Target, a DUF3039 domain-containing protein from Actinomycetes: MEHELRAEYADGSSPDDIDPAVKTWHVVREGDGLTGMCGHELDPGAAVRSVDLWGTGKVPICHSCGALYLRESP

Starting antibody Fv, with heavy (HC) and light (LC) chains each numbered sequentially: VH: EVQLVQSGAEVKKPGESLKISCKGSGYTFIAYWLGWVRQMPGKGLEWMGIINIYRGKTRYSPSFQGQVTISADKSITTAYLQWSSLKASDTAMYYCARVLSNYALNYWGQGTLVTVSS VL: DIVMTQTPLSSPVTLGQPASISCRSSQSLLDKSEVNHLSWLQQRPGQPPRLLIYDATFRASGVPDRFSGSGAGTDFTLKISRVEAEDVGVYYCMQTLQLPGTFGGGTKVEIK

The two are predicted to dock like this:
């Protein structure tokens, strides 16, 4: 099963802004990319990034999504 | 499996209009942006523009602003690239691609060859 | 626009030997999170481009581990540890930091 990161934006930011402020990256299942694994509903237009950035410490991640992702990953 | 299936090759004359398509399947179509790339014969790749499928907002490379129109029909999971009046210089292969990580392109269509000649 | 410069233009290699392709950008590709927004694409003869490497170092799904990306900032390298016949084609780097996205001019890998 493929996973990706999808952005939750900070208050006052929109996915259509030039450099939108991302509050938290959530893990989503590919094909069901509108709800984080933690249950957080995400803007359909929100940015998507590779799940390979999860665990690098380079981006702010949802810890609940991370825990659930580890349990689903082989 | 994620697939982007493009419409077939086109042979057109200068001045004609054209709309080519890119149908996405195997994923939630509105959850990803989609981009278009041109490859002129024997040349490299050129980024043309992208569309936020859900909101319908487009952004174009300056070279292509006003030259083409990018659109989508969410109900049939299809994006489009169109010209109102083709030129011989529009002869090229055109690819659609699904956006990953800001503007990276992780799944590509098979391409649509457009030939514009008298 | 960010200018992307690839070298070499052509890389003839003997089967089983390594190949190395360089890409340089006119400005840094690091974002605020220190992620490098550089992708490598492969285009085999008569085929669409295929994503090999994203964010400078991560292999895309289904890409063999003989492909590796390295570098940061403005200087990036794609390496093929042992070239196979199926690796013939043109390789492009692409910056994905800002719009418009821009590609390098391409490097042709061929068997000599």
């Amino acid at each position: 099963m493929e996973h990706e990161l999808r952005a939750e934006y900070a208050d006052g930011s929109s996915p259509d802004d030039i450099d939108p402020a991302v509050k938290t990256w959530h893990v989503v299942r590919e094909g069901d990319g509108l709800t984080g694994m933690c249950g957080h509903e995400l803007d359909p237009g929100a940015a998507v990034r590779s799940v390979d950035l999860w665990g690098t410490g380079k981006v702010p991640i949802c810890h609940s999504c991370g825990a659930l992702y580890l349990r689903e990953s082989p | 499996e994620v697939q982007l299936v493009q419409s077939g090759a086109e042979v057109k004359k200068p001045g004609e209009s054209l709309k080519i398509s890119c149908k996405g399947s195997g994923y939630t179509f509105i959850a990803y942006w989609l981009g278009w790339v041109r490859q002129m014969p024997g040349k490299g790749l050129e980024w043309m523009g992208i569309i936020n499928i859900y909101r319908g907002k487009t952004r174009y490379s300056p070279s292509f602003q006003g030259q083409v129109t990018i659109s989508a029909d969410k109900s049939i999971t299809t994006a489009y690239l169109q010209w109102s009046s083709l030129k011989a210089s529009d002869t090229a292969m055109y690819y659609c691609a699904r956006v990953l990580s800001n503007y990276a392109l992780n799944y590509w269509g098979q391409g649509t060859l457009v030939t514009v000649s008298s | 626009d960010i200018v992307m410069t690839q070298t070499p233009l052509s890389s003839p290699v003997t089967l089983g030997q390594p190949a190395s392709i360089s890409c340089r950008s006119s400005q840094s590709l690091l974002d605020k999170s220190e992620v490098n927004h550089l992708s490598w694409l492969q285009q085999r003869p008569g085929q669409p481009p295929r994503l090999l490497i994203y964010d400078a170092t991560f292999r895309a799904s289904g890409v063999p581990d003989r492909f590796s990306g390295s570098g940061a900032g403005t200087d990036f390298t794609l390496k093929i540890s042992r070239v196979e016949a199926e690796d013939v084609g043109v390789y492009y780097c692409m910056q994905t930091l800002q719009l418009p996205g821009t590609f390098g001019g391409g490097t042709k890998v061929e068997i000599k």

Every structure and binding outcome here is computed, not measured.

What happens with HC Ile30→Lys and LC Asp55→Phe, where the original residues only graze target Pro44 and Leu53, respectively?

Prediction: Relative to the start, predicted affinity decreases. No reliable pose emerges to explain why, and the starting design is kept.

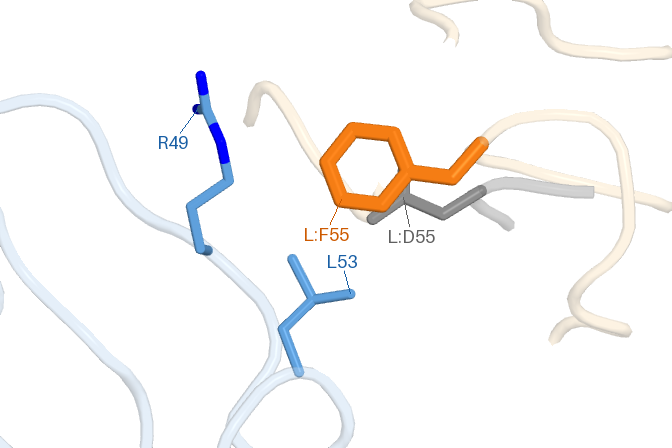
LC Asp55→Phe near target Arg49 and Leu53, with the old side chain gray, the new one orange and target residues blue. Dashes in these pictures mark polar contacts in a single prediction; the discussion ignores those that don't recur across predictions.

HC Lys57 rests against target Asp16, HC Leu100 against target Arg49, and LC Ser33 hydrogen-bonds to the target's Lys58 backbone. What follows from HC Lys57→Thr, HC Leu100→Tyr and LC Ser33→Ile?

Prediction: Predicted affinity increases, and all three mutations carry forward. HC Thr57 hydrogen-bonds to target Asp16, HC Tyr100 meets target Val48, and LC Ile33 lies against target Arg49, which gains a hydrogen bond from HC Asn102. The new polar contacts may help, though no single mutation can be credited.

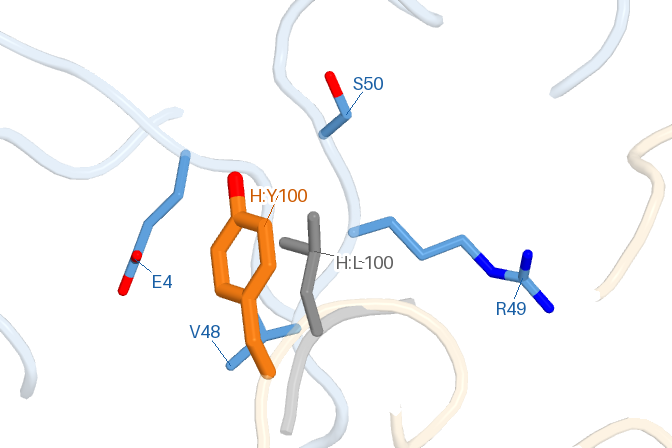
HC Leu100→Tyr with target Glu4, Val48, Arg49 and Ser50.

How do HC Tyr54→Met and LC Asp31→Ser fare, replacing a ring against target Pro44 and a salt bridge to target Arg49?

Prediction: Against the best design so far, predicted affinity decreases. Methionine still covers Pro44, but Arg49 loses both the bridge and its bond to HC Asn102, losses that seem the likelier cause.

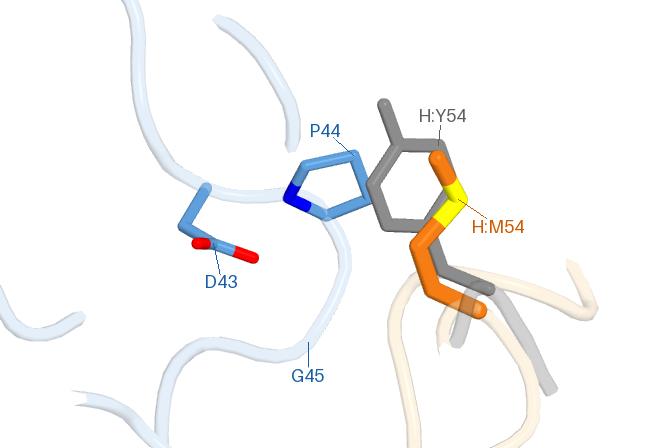
HC Tyr54→Met with target Asp43, Pro44 and Gly45.

HC Trp33 hydrogen-bonds to the target's Gly45 backbone, HC Arg55 pairs with target Asp43, and HC Tyr100 touches target Val48. What about HC Trp33→Tyr, HC Arg55→Lys and HC Tyr100→Phe?

Prediction: Predicted affinity decreases sharply. Each mutation is chemically conservative, but without a dependable pose the cause remains unclear.

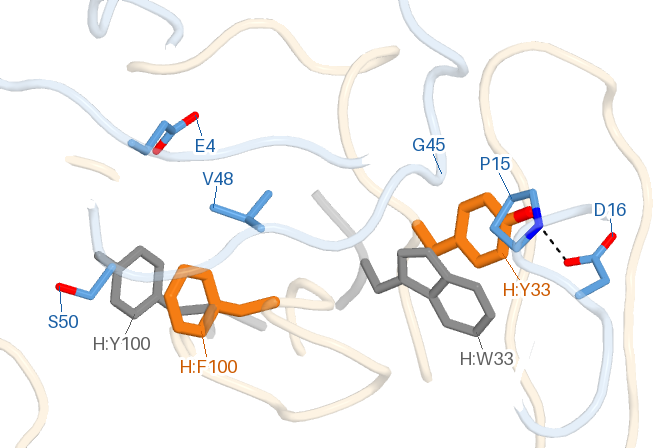
HC Trp33→Tyr and HC Tyr100→Phe with target residues including Asp16, Gly45 and Val48.

What if HC Trp33→Leu changes the residue bonded to target Gly45, while LC Asp31→Glu lengthens the acid paired with target Arg49?

Prediction: The result is a decrease in predicted affinity. Glutamate keeps the salt bridge, while leucine touches Gly45 without hydrogen-bonding, and HC Asn52 loses its bond to target Asp16. Those missing bonds may be responsible.

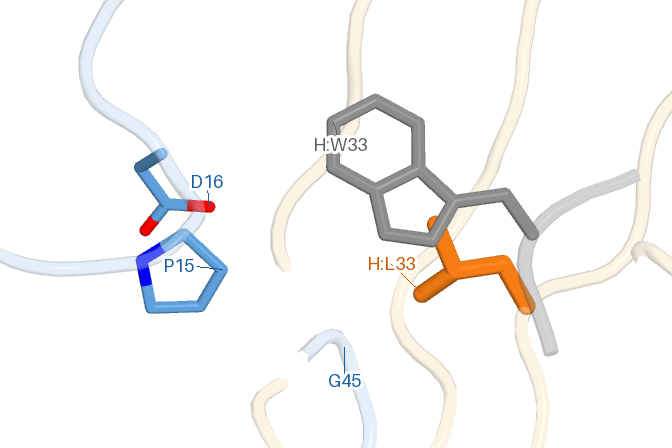
HC Trp33→Leu with target Pro15, Asp16 and Gly45.

The HC Ala31 backbone hydrogen-bonds to target Arg6, and HC Asn52 bonds to target Asp16. What do HC Ala31→Tyr and HC Asn52→Arg do?

Prediction: Predicted affinity decreases greatly. Tyrosine adds packing, and arginine forms salt bridges with target Asp16 and Asp43, while HC Arg55 loses its own to Asp43. The neighboring arginines may compete, but the contacts do not explain so large a drop.

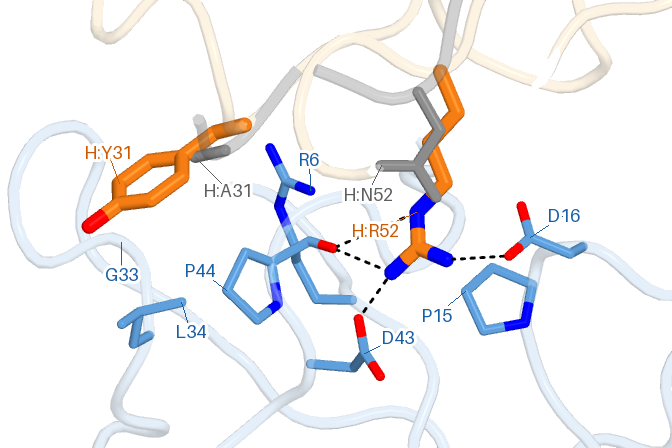
HC Ala31→Tyr and HC Asn52→Arg with target residues including Arg6, Asp16, Leu34 and Asp43.

LC Ile33 leans on target Arg49, and LC Phe58 on target Asp52. How does a variant with LC Ile33→Asp and LC Phe58→Leu compare?

Prediction: Predicted affinity increases, making this the best design so far. Leucine retains the Asp52 contact, while aspartate forms a salt bridge with Arg49 and touches target Val59. Another acid beside that positive charge plausibly helps, although its effect is not isolated.

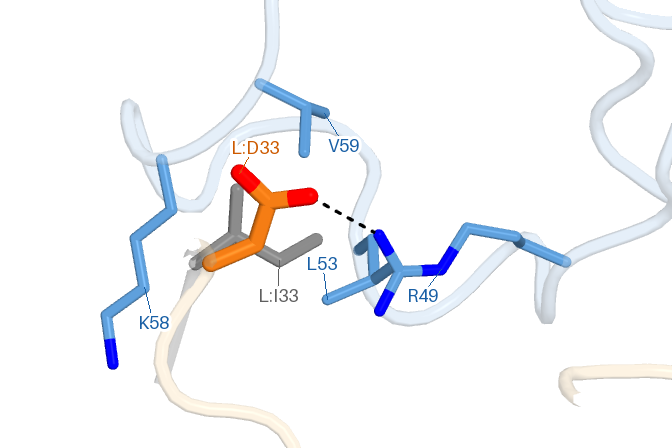
LC Ile33→Asp with target Arg49, Leu53, Lys58 and Val59.

HC Ile53 has no lasting target contact, whereas LC Glu34 forms a salt bridge with target Lys58. What comes of HC Ile53→Pro and LC Glu34→Gly?

Prediction: There is a large increase in predicted affinity, and both mutations are kept. Proline makes no stable contact either, and glycine only brushes Lys58, but HC Ile30 gains a backbone hydrogen bond with target Gly45. The mutated residues' contacts do not explain the gain; altered loop shapes might.

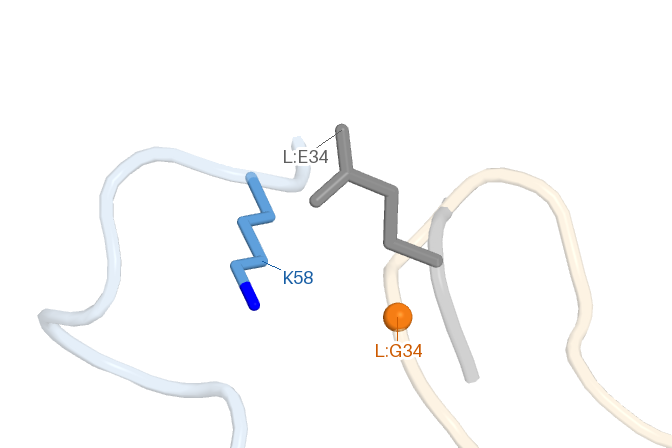
LC Glu34→Gly with target Lys58.

HC Ile30 sits against target Leu34 and Pro44 and bonds to Gly45. HC Ser101 lies along target Val48 and Arg49 and bonds to the Ser50 backbone. What happens with HC Ile30→Tyr and HC Ser101→Tyr?

Prediction: Predicted affinity decreases steeply. HC Tyr101 reaches target Trp25 and Ala47, but both positions lose their former hydrogen bonds, and HC Asn102 loses its bonds to target Val48 and Arg49. The added bulk may displace this loop.

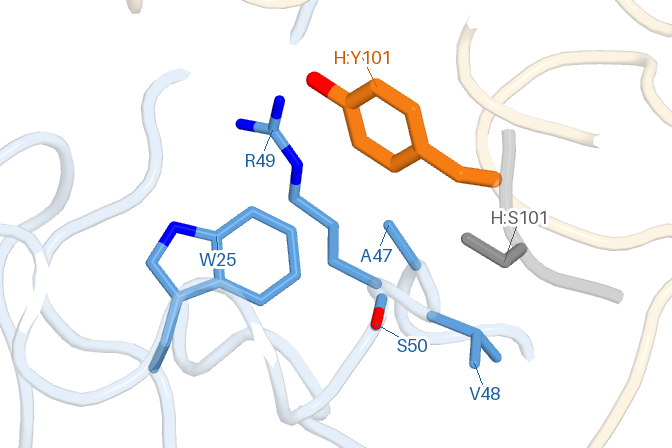
HC Ser101→Tyr with target Trp25, Ala47, Val48, Arg49 and Ser50.

HC Ala31 touches target Arg6, Gly33 and Leu34, HC Tyr32 hydrogen-bonds to target Glu4, and HC Arg55 pairs with target Asp16. How do HC Ala31→Leu, HC Tyr32→Lys and HC Arg55→Lys fare?

Prediction: Together they decrease predicted affinity. HC Leu31 packs more widely and HC Lys32 forms a salt bridge with Glu4, but HC Lys55 hardly reaches Asp16, and HC Ile30 loses its bond to target Gly45. A larger residue at HC 31 may shift the neighboring backbone.

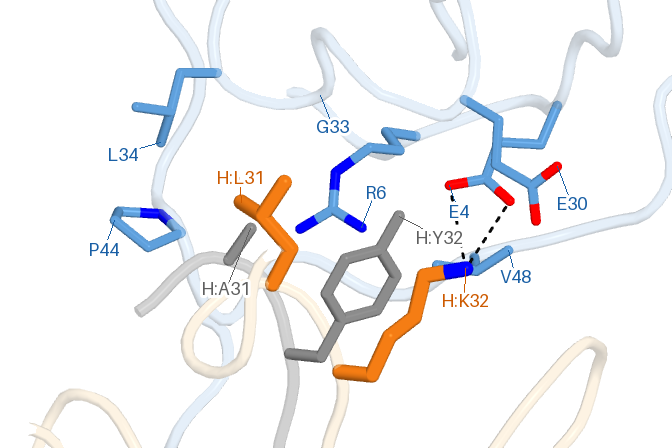
HC Ala31→Leu and HC Tyr32→Lys with target residues including Glu4, Arg6, Leu34 and Val48.

What if HC Ser101→Tyr, beside target Val48 and Arg49, comes with HC Ile30→His, beside target Leu34 and Pro44?

Prediction: Predicted affinity decreases greatly. Histidine retains only the Pro44 contact, and although tyrosine lies along target Val48 to Ser50, HC Asn102 again loses its bonds. The repetition casts suspicion on HC Tyr101, though neither variant tests it alone.

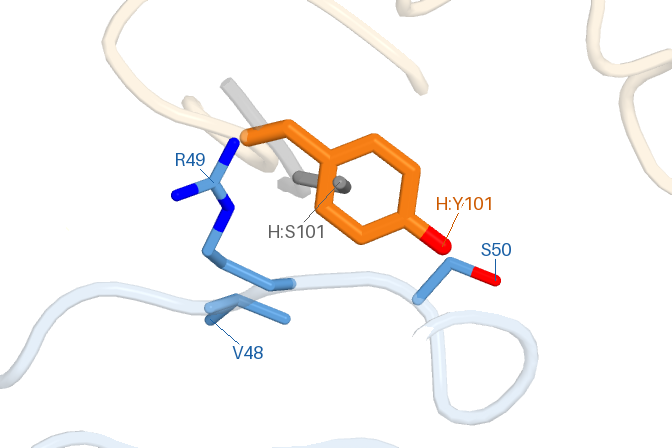
HC Ser101→Tyr with target Val48, Arg49 and Ser50.

HC Tyr32 contacts target Glu4 and Val48, while HC Arg55 bonds to target Asp16 and the Pro44 backbone. What follows from HC Tyr32→Asn and HC Arg55→Val?

Prediction: Predicted affinity is essentially unchanged, and neither mutation is kept. Asparagine hydrogen-bonds to target Arg6, valine merely skims Asp16, and HC Ala31 gains a backbone bond to target Gly45. The old contacts may be dispensable, or the new ones may compensate.

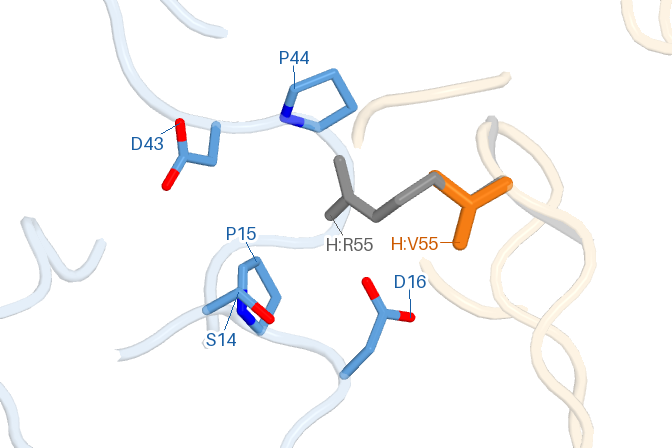
HC Arg55→Val with target Ser14, Pro15, Asp16, Asp43 and Pro44.

HC Trp33 covers target Asp16 and bonds to Gly45, and LC Asp33 pairs with target Arg49. What do HC Trp33→Asp and LC Asp33→Asn do?

Prediction: A large decrease in predicted affinity follows, with no trustworthy pose. Replacing a broad ring with an acid near Asp16 could cost packing and add repulsion, while neutral asparagine cannot form a salt bridge.

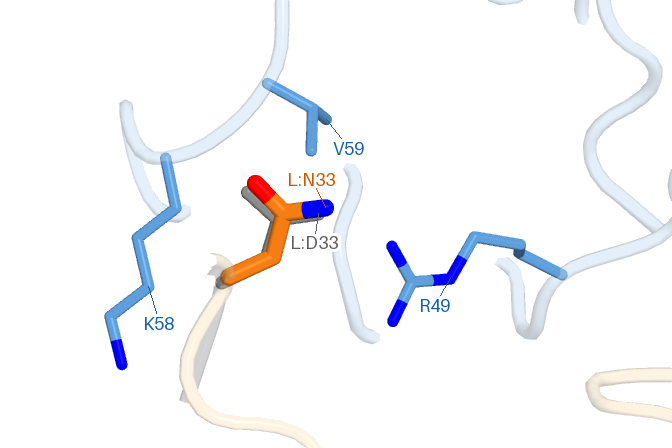
LC Asp33→Asn, overlaid on the earlier design's pose, with target Arg49, Lys58 and Val59.

What about HC Tyr100→Met, replacing the ring against target Val48, with LC Asp33→Glu, lengthening the acid beside target Arg49 and Val59?

Prediction: Here predicted affinity decreases. Glutamate preserves the salt bridge and packing, but methionine scarcely meets Val48, and HC Ser101 loses its contacts with target Val48 to Ser50. The tyrosine may help hold its loop in place.

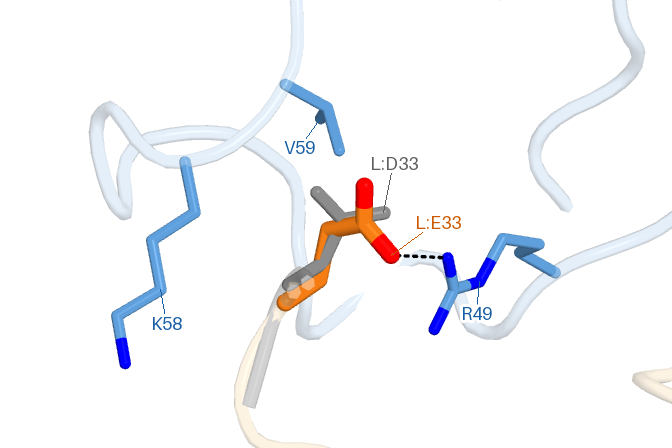
LC Asp33→Glu with target Arg49, Lys58 and Val59.

HC Ile30 rests on target Leu34 and Pro44, and HC Arg55 forms a salt bridge with target Asp16. How does a variant with HC Ile30→Leu and HC Arg55→Lys compare?

Prediction: Predicted affinity holds about level, and the best design so far stays. Leucine loses the packing but keeps the backbone bond to target Gly45, while lysine only grazes Asp16. This suggests that the lost contacts contribute little.

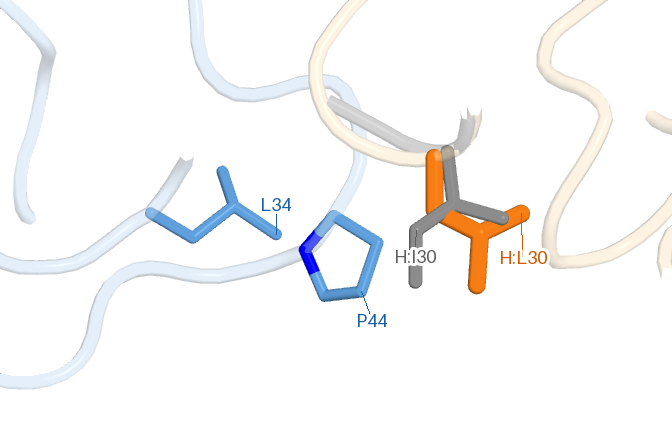
HC Ile30→Leu with target Leu34 and Pro44.

The best design overall carries HC Ile53→Pro, Lys57→Thr and Leu100→Tyr, with LC Ser33→Asp, Glu34→Gly and Phe58→Leu. Its interface is confidently modelled, and its predicted affinity is far above that of the start.

Final sequence: VH: EVQLVQSGAEVKKPGESLKISCKGSGYTFIAYWLGWVRQMPGKGLEWMGIINPYRGTTRYSPSFQGQVTISADKSITTAYLQWSSLKASDTAMYYCARVYSNYALNYWGQGTLVTVSS VL: DIVMTQTPLSSPVTLGQPASISCRSSQSLLDKDGVNHLSWLQQRPGQPPRLLIYDATLRASGVPDRFSGSGAGTDFTLKISRVEAEDVGVYYCMQTLQLPGTFGGGTKVEIK

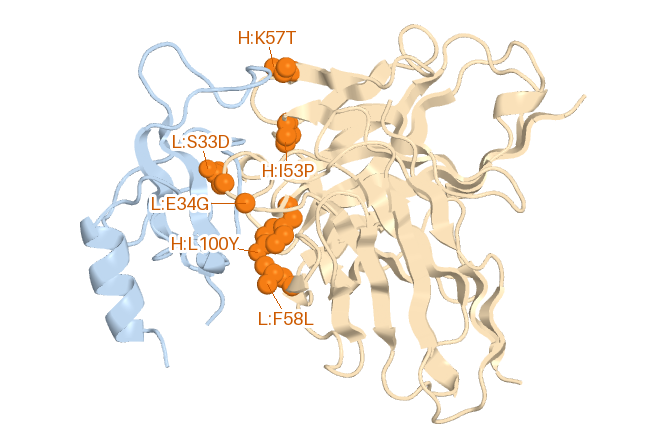
The final complex, with the target pale blue, the binder pale orange and side chains that differ from the start as orange spheres.

Against this target, the predictions favor acids at LC 31 and LC 33 around target Arg49, with HC Tyr100, a small HC Ser101 and HC Asn102 along target Val48 to Ser50. They also favor HC Trp33 bonded to target Gly45, and compact polar residues at HC 52 and HC 57 beside target Asp16. HC Pro53 and LC Gly34 are favored as a pair, perhaps for loop shape.

HC 30, 32 and 55 tolerate some substitutions. The predictions disfavor variants that add bulk at HC 31 or HC 101, replace HC Trp33 or HC Tyr100, or neutralize the acids facing target Arg49, although each such mutation appears only alongside others.